# Shaping a nanobody against a DNA repair methyltransferase

Our target is methylated-DNA--[protein]-cysteine S-methyltransferase.

Target sequence: MNNKYKNLKKRSNKQNSKVIGLISRFLNGEEIKFDLNILDFQNCSKFQKRVLIVESMIPRGKVNTYKLLAQNIGSPNASRAVGNALAKNPFPIIIPCHRVIKSNFQIGNYQGGSVMKRKLLESEGVQFKENDMVDPKHLWA

Starting nanobody, numbered sequentially rather than by an antibody scheme: EVQLVESGGGLVQTGDSLRLSCAASGSTSGITLSAWFRQAPGKQRELVARVLRSGSTGYADFAKVRFTISRDTAKQTVYLQMSSLRPEDTAVYYCAVLVGDDLYWGQGTQVTVSS

The two are predicted to dock like this:
């Protein structure tokens, strides 16, 4: 977890400790909103940056799909490329890539594993039906 | 390069309405997404609403009922119609647009809602 946050803009140790504290509180189930201005996108491709920025707009307790996100970024045929960009997200939790699922409402893969992805979604109030299916009422398009 | 100018903020009373405007100029043909964010004192900047090139809108939960985002493509202007304003809506409101892979921000417009 901590190694993935070395891409934060250079800041004092106090500011970095504050961000790490916010991540810990988020993982404990608190509603935390992160300021994207703290992120350094220099190592992201232009496509990945676009995916991450638009994905970050998905609210807590809601989900989107890889196909819809591809449409939302203006690249409707790029859902596999969107998935790859999210799988390589250098800012997990701050950019909540766990909120993007498959079009059939299965949760799909996550760089922290599918168990972690489900726990994150459940901590945000997302409800599941059988077979790891997210309840469609949580869709945010 | 895109320049954004927000306007329409001000001091209003609880229950009032305001319309914020964000005029875009420069290389605006590539805008795929336009959005309003807000930042209250001591709080993090948060999404209010966004509209896609397709016209599809998305709202934060607090904004769903009381705020409407819209776009005039002929004027390259994005609006935020805010109604039933509350003191909790007091914030600097920022316009943002996504052009290709670059996110552009306006300077912000202050909205202050007195009780």
């Amino acid at each position: 977890m901590n190694n993935k946050y070395k891409n934060l803009k250079k800041r004092s140790n106090k500011q970095n400790s504050k961000v790490i504290g916010l991540i810990s509180r988020f993982l404990n189930g608190e509603e935390i909103k992160f300021d994207l201005n703290i992120l350094d996108f220099q190592n992201c491709s232009k496509f990945q940056k676009r995916v991450l920025i638009v994905e970050s707009m998905i609210p807590r307790g809601k989900v989107n799909t890889y196909k819809l996100l591809a449409q939302n970024i203006g690249s409707p045929n790029a859902s596999r490329a969107v998935g790859n960009a999210l799988a390589k997200n250098p800012f997990p939790i701050i950019i909540p890539c766990h909120r993007v699922i498959k079009s059939n409402f299965q949760i799909g893969n996550y760089q922290g594993g599918s168990v972690m992805k489900r726990k994150l979604l459940e901590s945000e109030g997302v409800q599941f039906k059988e077979n790891d299916m997210v309840d469609p009422k949580h869709l945010w398009a | 390069e895109v320049q954004l100018v927000e306007s329409g903020g001000g001091l209003v009373q609880t229950g009032d309405s305001l319309r914020l405007s964000c005029a875009a100029s420069g290389s605006t043909s590539g805008i795929t997404l336009s959005a309003w964010f807000r930042q209250a004192p001591g709080k993090q900047r948060e999404l209010v609403a966004r509209v896609l090139r397709s016209g599809s809108t998305g709202y934060a939960d607090f904004a769903k009922v009381r705020f409407t985002i819209s776009r005039d493509t002929a004027k390259q202007t994005v609006y935020l119609q805010m109604s039933s304003l509350r003191p909790e809506d007091t914030a600097v409101y920022y316009c943002a647009v996504l052009v290709g892979d670059d996110l552009y921000w306006g300077q912000g417009t202050q909205v202050t809602v007195s009780s």

Every structure and binding outcome here is a computational prediction, and none has been measured.

## Trial 1: p.Gly58Lys

We begin in the binder's CDR2 loop with p.Gly58Lys, and the predicted effect is strongly negative. Gly58 only grazes target Trp140, and with lysine there, the nanobody cannot be placed reliably on the target. Perhaps a long side chain lacks room, or the loop needs glycine's backbone freedom. The starting sequence remains the best design so far.

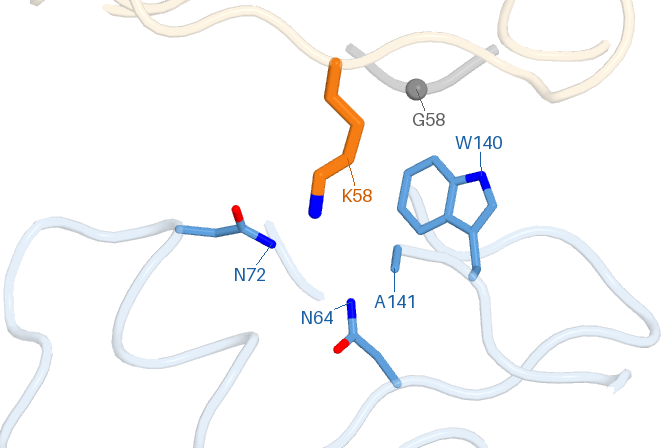
The p.Gly58Lys swap, with the old residue in gray, the new in orange, and target Asn64, Asn72, Trp140 and Ala141 in blue. Each close-up shows one of several predicted models, with close polar atoms joined by dashes; the discussion ignores those that don't recur across predictions.

## Trial 2: p.Ser56Val and p.Gly58Val

Next come p.Ser56Val and p.Gly58Val, both in CDR2, and the design ranks far lower. Originally, Ser56 brushes target Ala141 and Gly58 brushes target Trp140. The variant has no dependable arrangement to inspect, and we cannot tell which valine is responsible.

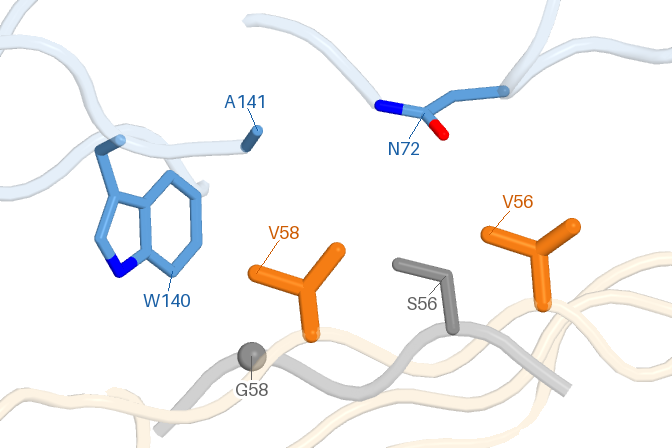
The p.Ser56Val and p.Gly58Val swaps, with target Asn72, Trp140 and Ala141.

## Trial 3: p.Arg50Trp

With p.Arg50Trp in CDR2, we get a large negative predicted effect. Binder Arg50 lies against target Met57 and Trp140, whereas the tryptophan variant finds no convincing fit. Arginine's flexible stem and flat tip may follow this surface in a way that a rigid ring cannot.

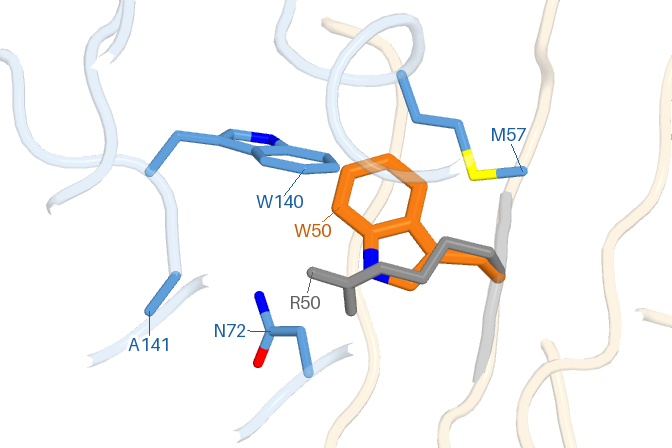
The p.Arg50Trp variant laid onto the earlier design's pose, with target Met57, Asn72, Trp140 and Ala141.

## Trial 4: p.Leu103Trp

Over in CDR3, p.Leu103Trp ranks much lower than the best design so far. Leu103 makes a hydrophobic contact with Ile53 on a target helix. Tryptophan is hydrophobic too, yet the modelled complex becomes uncertain, so greasiness alone seems insufficient.

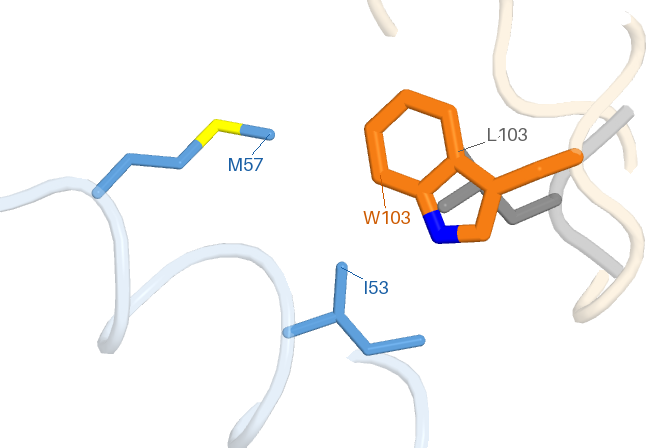
The p.Leu103Trp swap, with target Ile53 and Met57.

## Trial 5: p.Leu103Ile

What about p.Leu103Ile at the same position? It also ranks far lower. Leucine's contact with target Ile53 gives way to a complex we cannot trust. Isoleucine is the same size but branches nearer the backbone, so together with the tryptophan result, this suggests that leucine's particular shape matters.

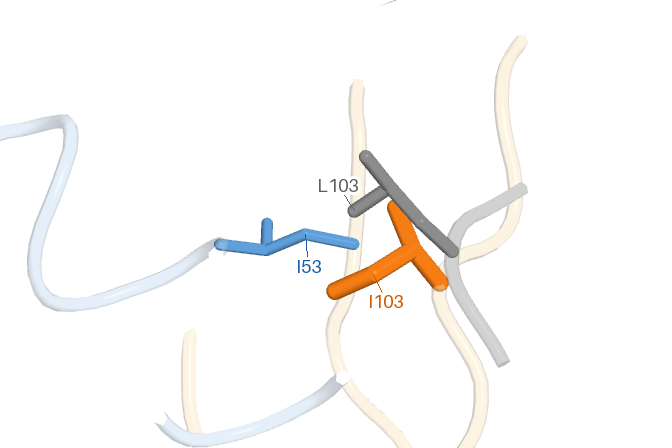
The p.Leu103Ile swap, with target Ile53.

## Trial 6: p.Gly58Val and p.Tyr59Trp

Back in CDR2, p.Gly58Val with p.Tyr59Trp has a strongly negative predicted effect. Beforehand, Gly58 skims target Trp140 and Tyr59 makes a backbone hydrogen bond to it. Afterward, the nanobody's position is unresolved. Losing glycine is a plausible cause, given trial 1, but the new tryptophan could contribute.

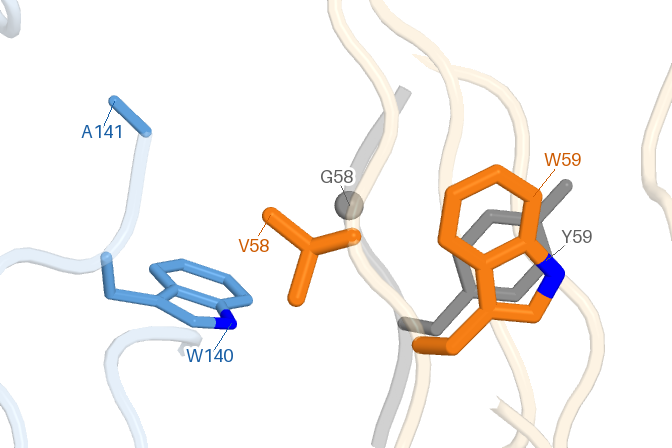
The p.Gly58Val and p.Tyr59Trp swaps, with target Trp140 and Ala141.

## Trial 7: p.Gly58Met and p.Gly100Ser

Here p.Gly58Met in CDR2 joins p.Gly100Ser in CDR3, and the pair ranks far lower. The glycines lightly touch target Trp140 and target Arg50, respectively, and their replacements yield no reliable complex. We cannot separate the swaps, although every variant lacking Gly58 has fallen sharply.

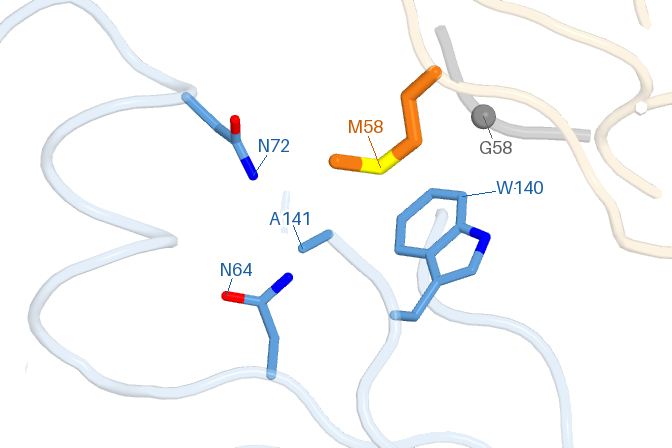
The p.Gly58Met swap, with target Asn64, Asn72, Trp140 and Ala141.

## Trial 8: p.Arg50Ser and p.Asp101Glu

For p.Arg50Ser in CDR2 and p.Asp101Glu in CDR3, the predicted effect is large and negative. Before the swaps, binder Arg50 rests on target Met57 and Trp140, while Asp101 meets target Lys46 and forms a salt bridge with the target's own Arg50. The new contacts cannot be read with confidence. Serine gives up reach and charge, and glutamate moves its charge outward, so either could matter.

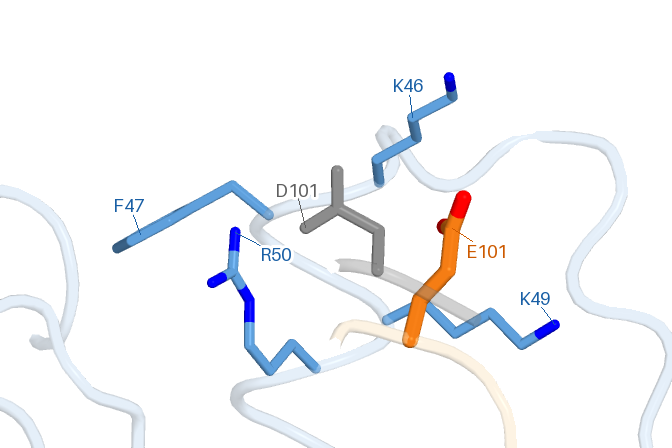
The p.Asp101Glu swap, with target Lys46, Phe47, Lys49 and Arg50.

## Trial 9: p.Tyr59Lys

Now take p.Tyr59Lys in CDR2, whose predicted effect is roughly neutral. Lysine keeps the backbone hydrogen bond that tyrosine makes to target Trp140. A main-chain bond needs no particular side chain, which probably explains the tolerance. With nothing gained, Tyr59 stays.

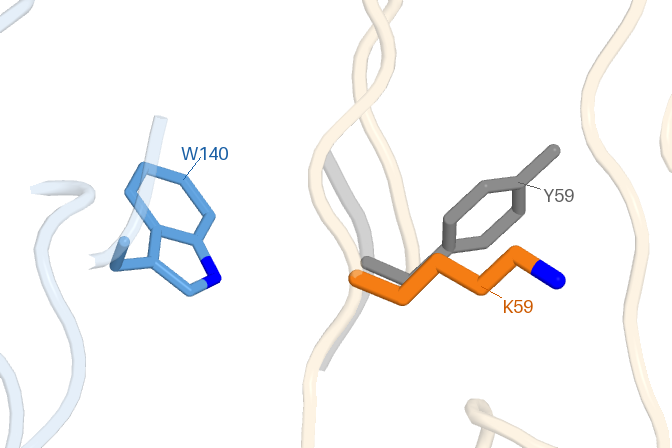
The p.Tyr59Lys swap, with target Trp140.

## Trial 10: p.Arg50Val

The CDR2 swap p.Arg50Val ranks far lower. Where arginine spans target Met57 and Trp140, valine leaves the docking uncertain. A hydrophobic residue might seem to suit those partners, but valine may be too short, and it has no polar tip.

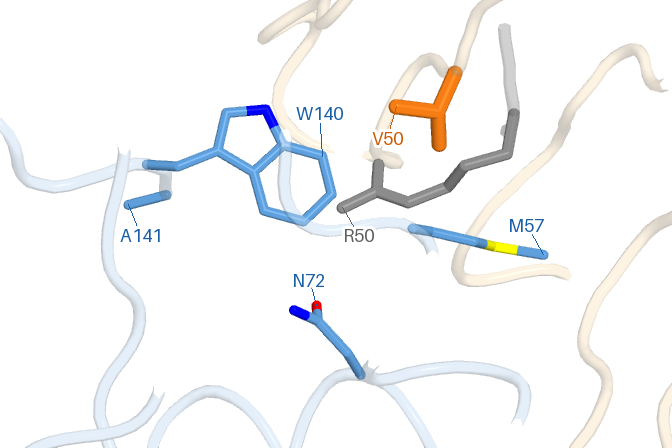
The p.Arg50Val swap, with target Met57, Asn72, Trp140 and Ala141.

## Trial 11: p.Ser56Asp

Also in CDR2, p.Ser56Asp has a sharply negative predicted effect. Serine makes only glancing contact with target Ala141, yet aspartate leaves no credible placement. Ala141 ends the modelled target chain, so repulsion from its terminal carboxylate is one possible reason.

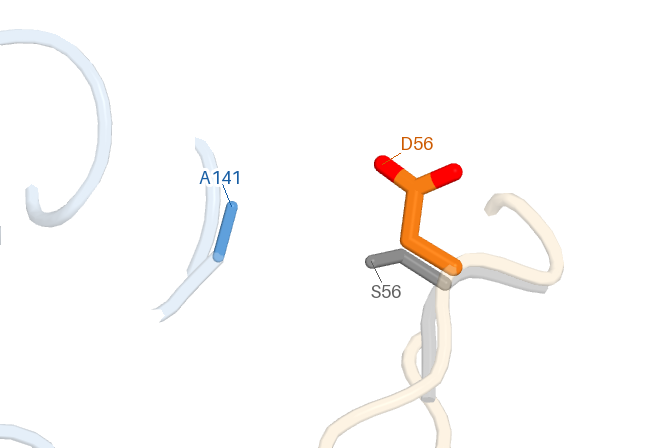
The p.Ser56Asp swap, with target Ala141.

## Trial 12: p.Arg50Leu and p.Tyr59Asn

Together, the CDR2 swaps p.Arg50Leu and p.Tyr59Asn rank much lower. We start with binder Arg50 against target Met57 and Trp140, plus Tyr59's backbone bond to Trp140, and end with an unreliable model. Since position 59 tolerates lysine, suspicion falls on losing arginine, though this trial does not isolate it.

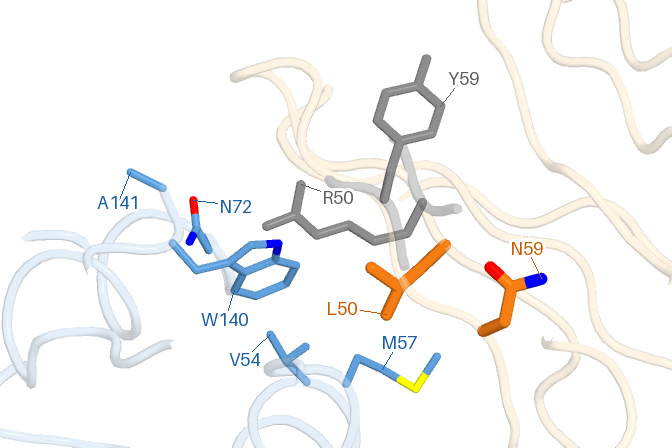
The p.Arg50Leu and p.Tyr59Asn swaps, with target Val54, Met57, Asn72, Trp140 and Ala141.

## Trial 13: p.Arg50Ala

With p.Arg50Ala in CDR2, the predicted effect is again strongly negative. Alanine removes most of the side chain that meets target Met57 and Trp140, and no clear binding geometry emerges. Alanine is unlikely to crowd anything, so we can infer that arginine contributes something useful.

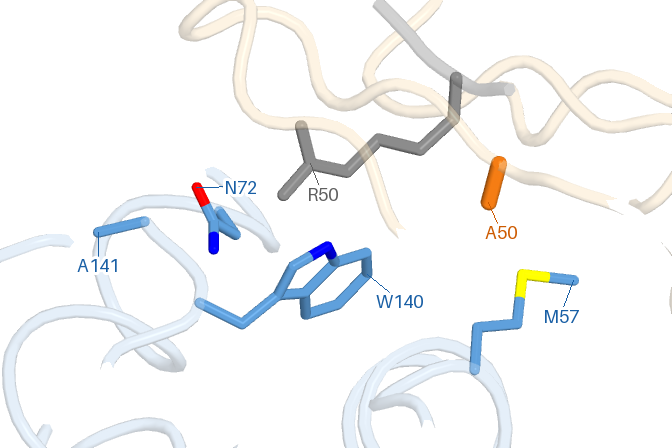
The p.Arg50Ala swap, with target Met57, Asn72, Trp140 and Ala141.

## Trial 14: p.Gly100Gln

In CDR3, p.Gly100Gln ranks far higher and becomes the best design so far. Glycine and glutamine both just graze target Arg50, so the contacts do not explain the gain. Replacing glycine might steady the loop, but that is conjecture. We carry Gln100 forward.

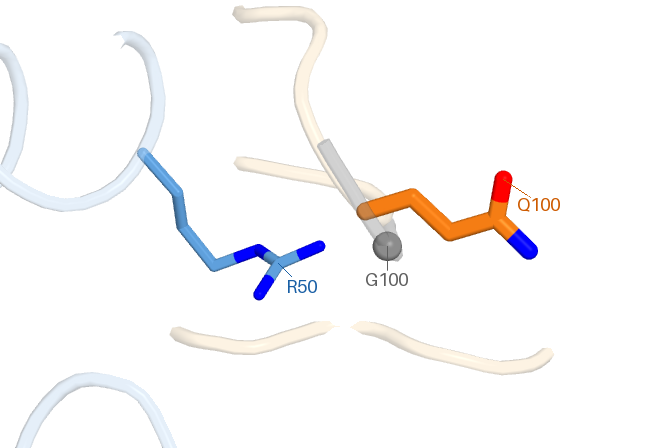
The p.Gly100Gln swap, with target Arg50.

## Trial 15: p.Ser56Arg

On that background, p.Ser56Arg in CDR2 has a positive predicted effect. Serine hardly reaches target Ala141, while arginine settles against it. The extra length may help, and a positive charge near the chain's end would fit with aspartate's opposite result. Arg56 joins Gln100 in the best design so far.

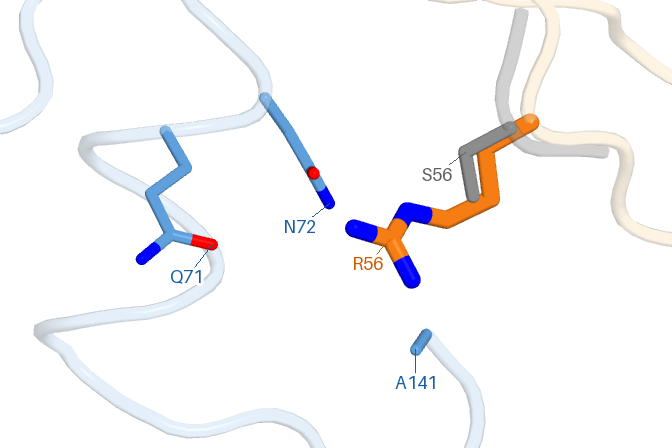
The p.Ser56Arg swap, with target Gln71, Asn72 and Ala141.

## Trial 16: p.Thr32Val and p.Asp102Asn

Add p.Thr32Val in CDR1 and p.Asp102Asn in CDR3, and the design ranks higher. Val32 keeps threonine's contact with target Ile73 and also leans on target Arg50. Trading a hydroxyl for a methyl may suit the nonpolar parts of those helical residues.

Meanwhile, Asp102's salt bridge with target Lys49 fades to a light touch from Asn102. Binder Asp101 now rests against that lysine and loses its salt bridge with target Arg50. Notice that the ranking rises even as salt bridges disappear. Neither swap can take the credit alone, and both are kept.

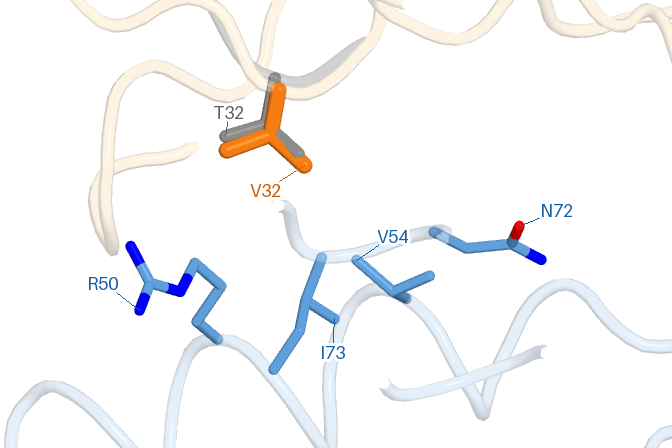
The p.Thr32Val swap, with target Arg50, Val54, Asn72 and Ile73.

## Trial 17: p.Arg50Tyr

The CDR2 swap p.Arg50Tyr ranks far lower than the best design so far. By now, binder Arg50 lies against target Met57 and Trp140 and also hydrogen-bonds to the backbone of target Ala141. Tyrosine gives no trustworthy complex, presumably because it cannot reproduce that mix of packing and polar contact. Arginine stays.

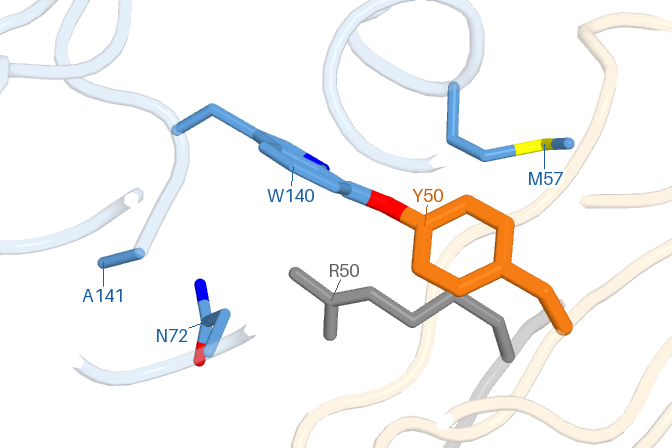
The p.Arg50Tyr swap, with target Met57, Asn72, Trp140 and Ala141.

## What this target wants from a binder

The overall best design comes from trial 16 and carries p.Thr32Val, p.Ser56Arg, p.Gly100Gln and p.Asp102Asn. It ranks far higher than the start, and its interface is predicted with confidence.

Final sequence: EVQLVESGGGLVQTGDSLRLSCAASGSTSGIVLSAWFRQAPGKQRELVARVLRSGRTGYADFAKVRFTISRDTAKQTVYLQMSSLRPEDTAVYYCAVLVQDNLYWGQGTQVTVSS

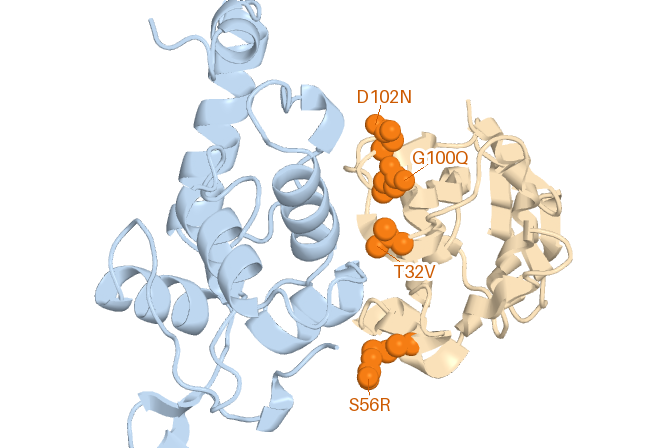
The whole final complex, with the target in pale blue, the binder in pale orange, and side chains that differ from the start as orange spheres.

The predictions favor a binder that covers the target's helical Ile53, Val54 and Met57, along with Trp140 in its tail. Binder Leu33, Leu98 and Leu103 supply hydrophobic packing, helped by framework Phe37 and Leu47. Elsewhere, binder Leu52 meets target Asn72, Gln44 and Glu46 engage target Lys33, and Asp101 meets target Lys46 and Lys49. Of these binder positions, only 103 is tested alone, and it prefers leucine to isoleucine or tryptophan.

In CDR2, the predictions favor arginine at 50, glycine at 58, and the long, positive arginine at 56. Position 59 bonds through its backbone and accepts tyrosine or lysine. In the other loops, glutamine is favored at 100, as is valine at 32 paired with asparagine at 102.

They argue against replacing binder Arg50, adding a side chain at 58, putting aspartate at 56, or reshaping Leu103, even with a swap that looks conservative.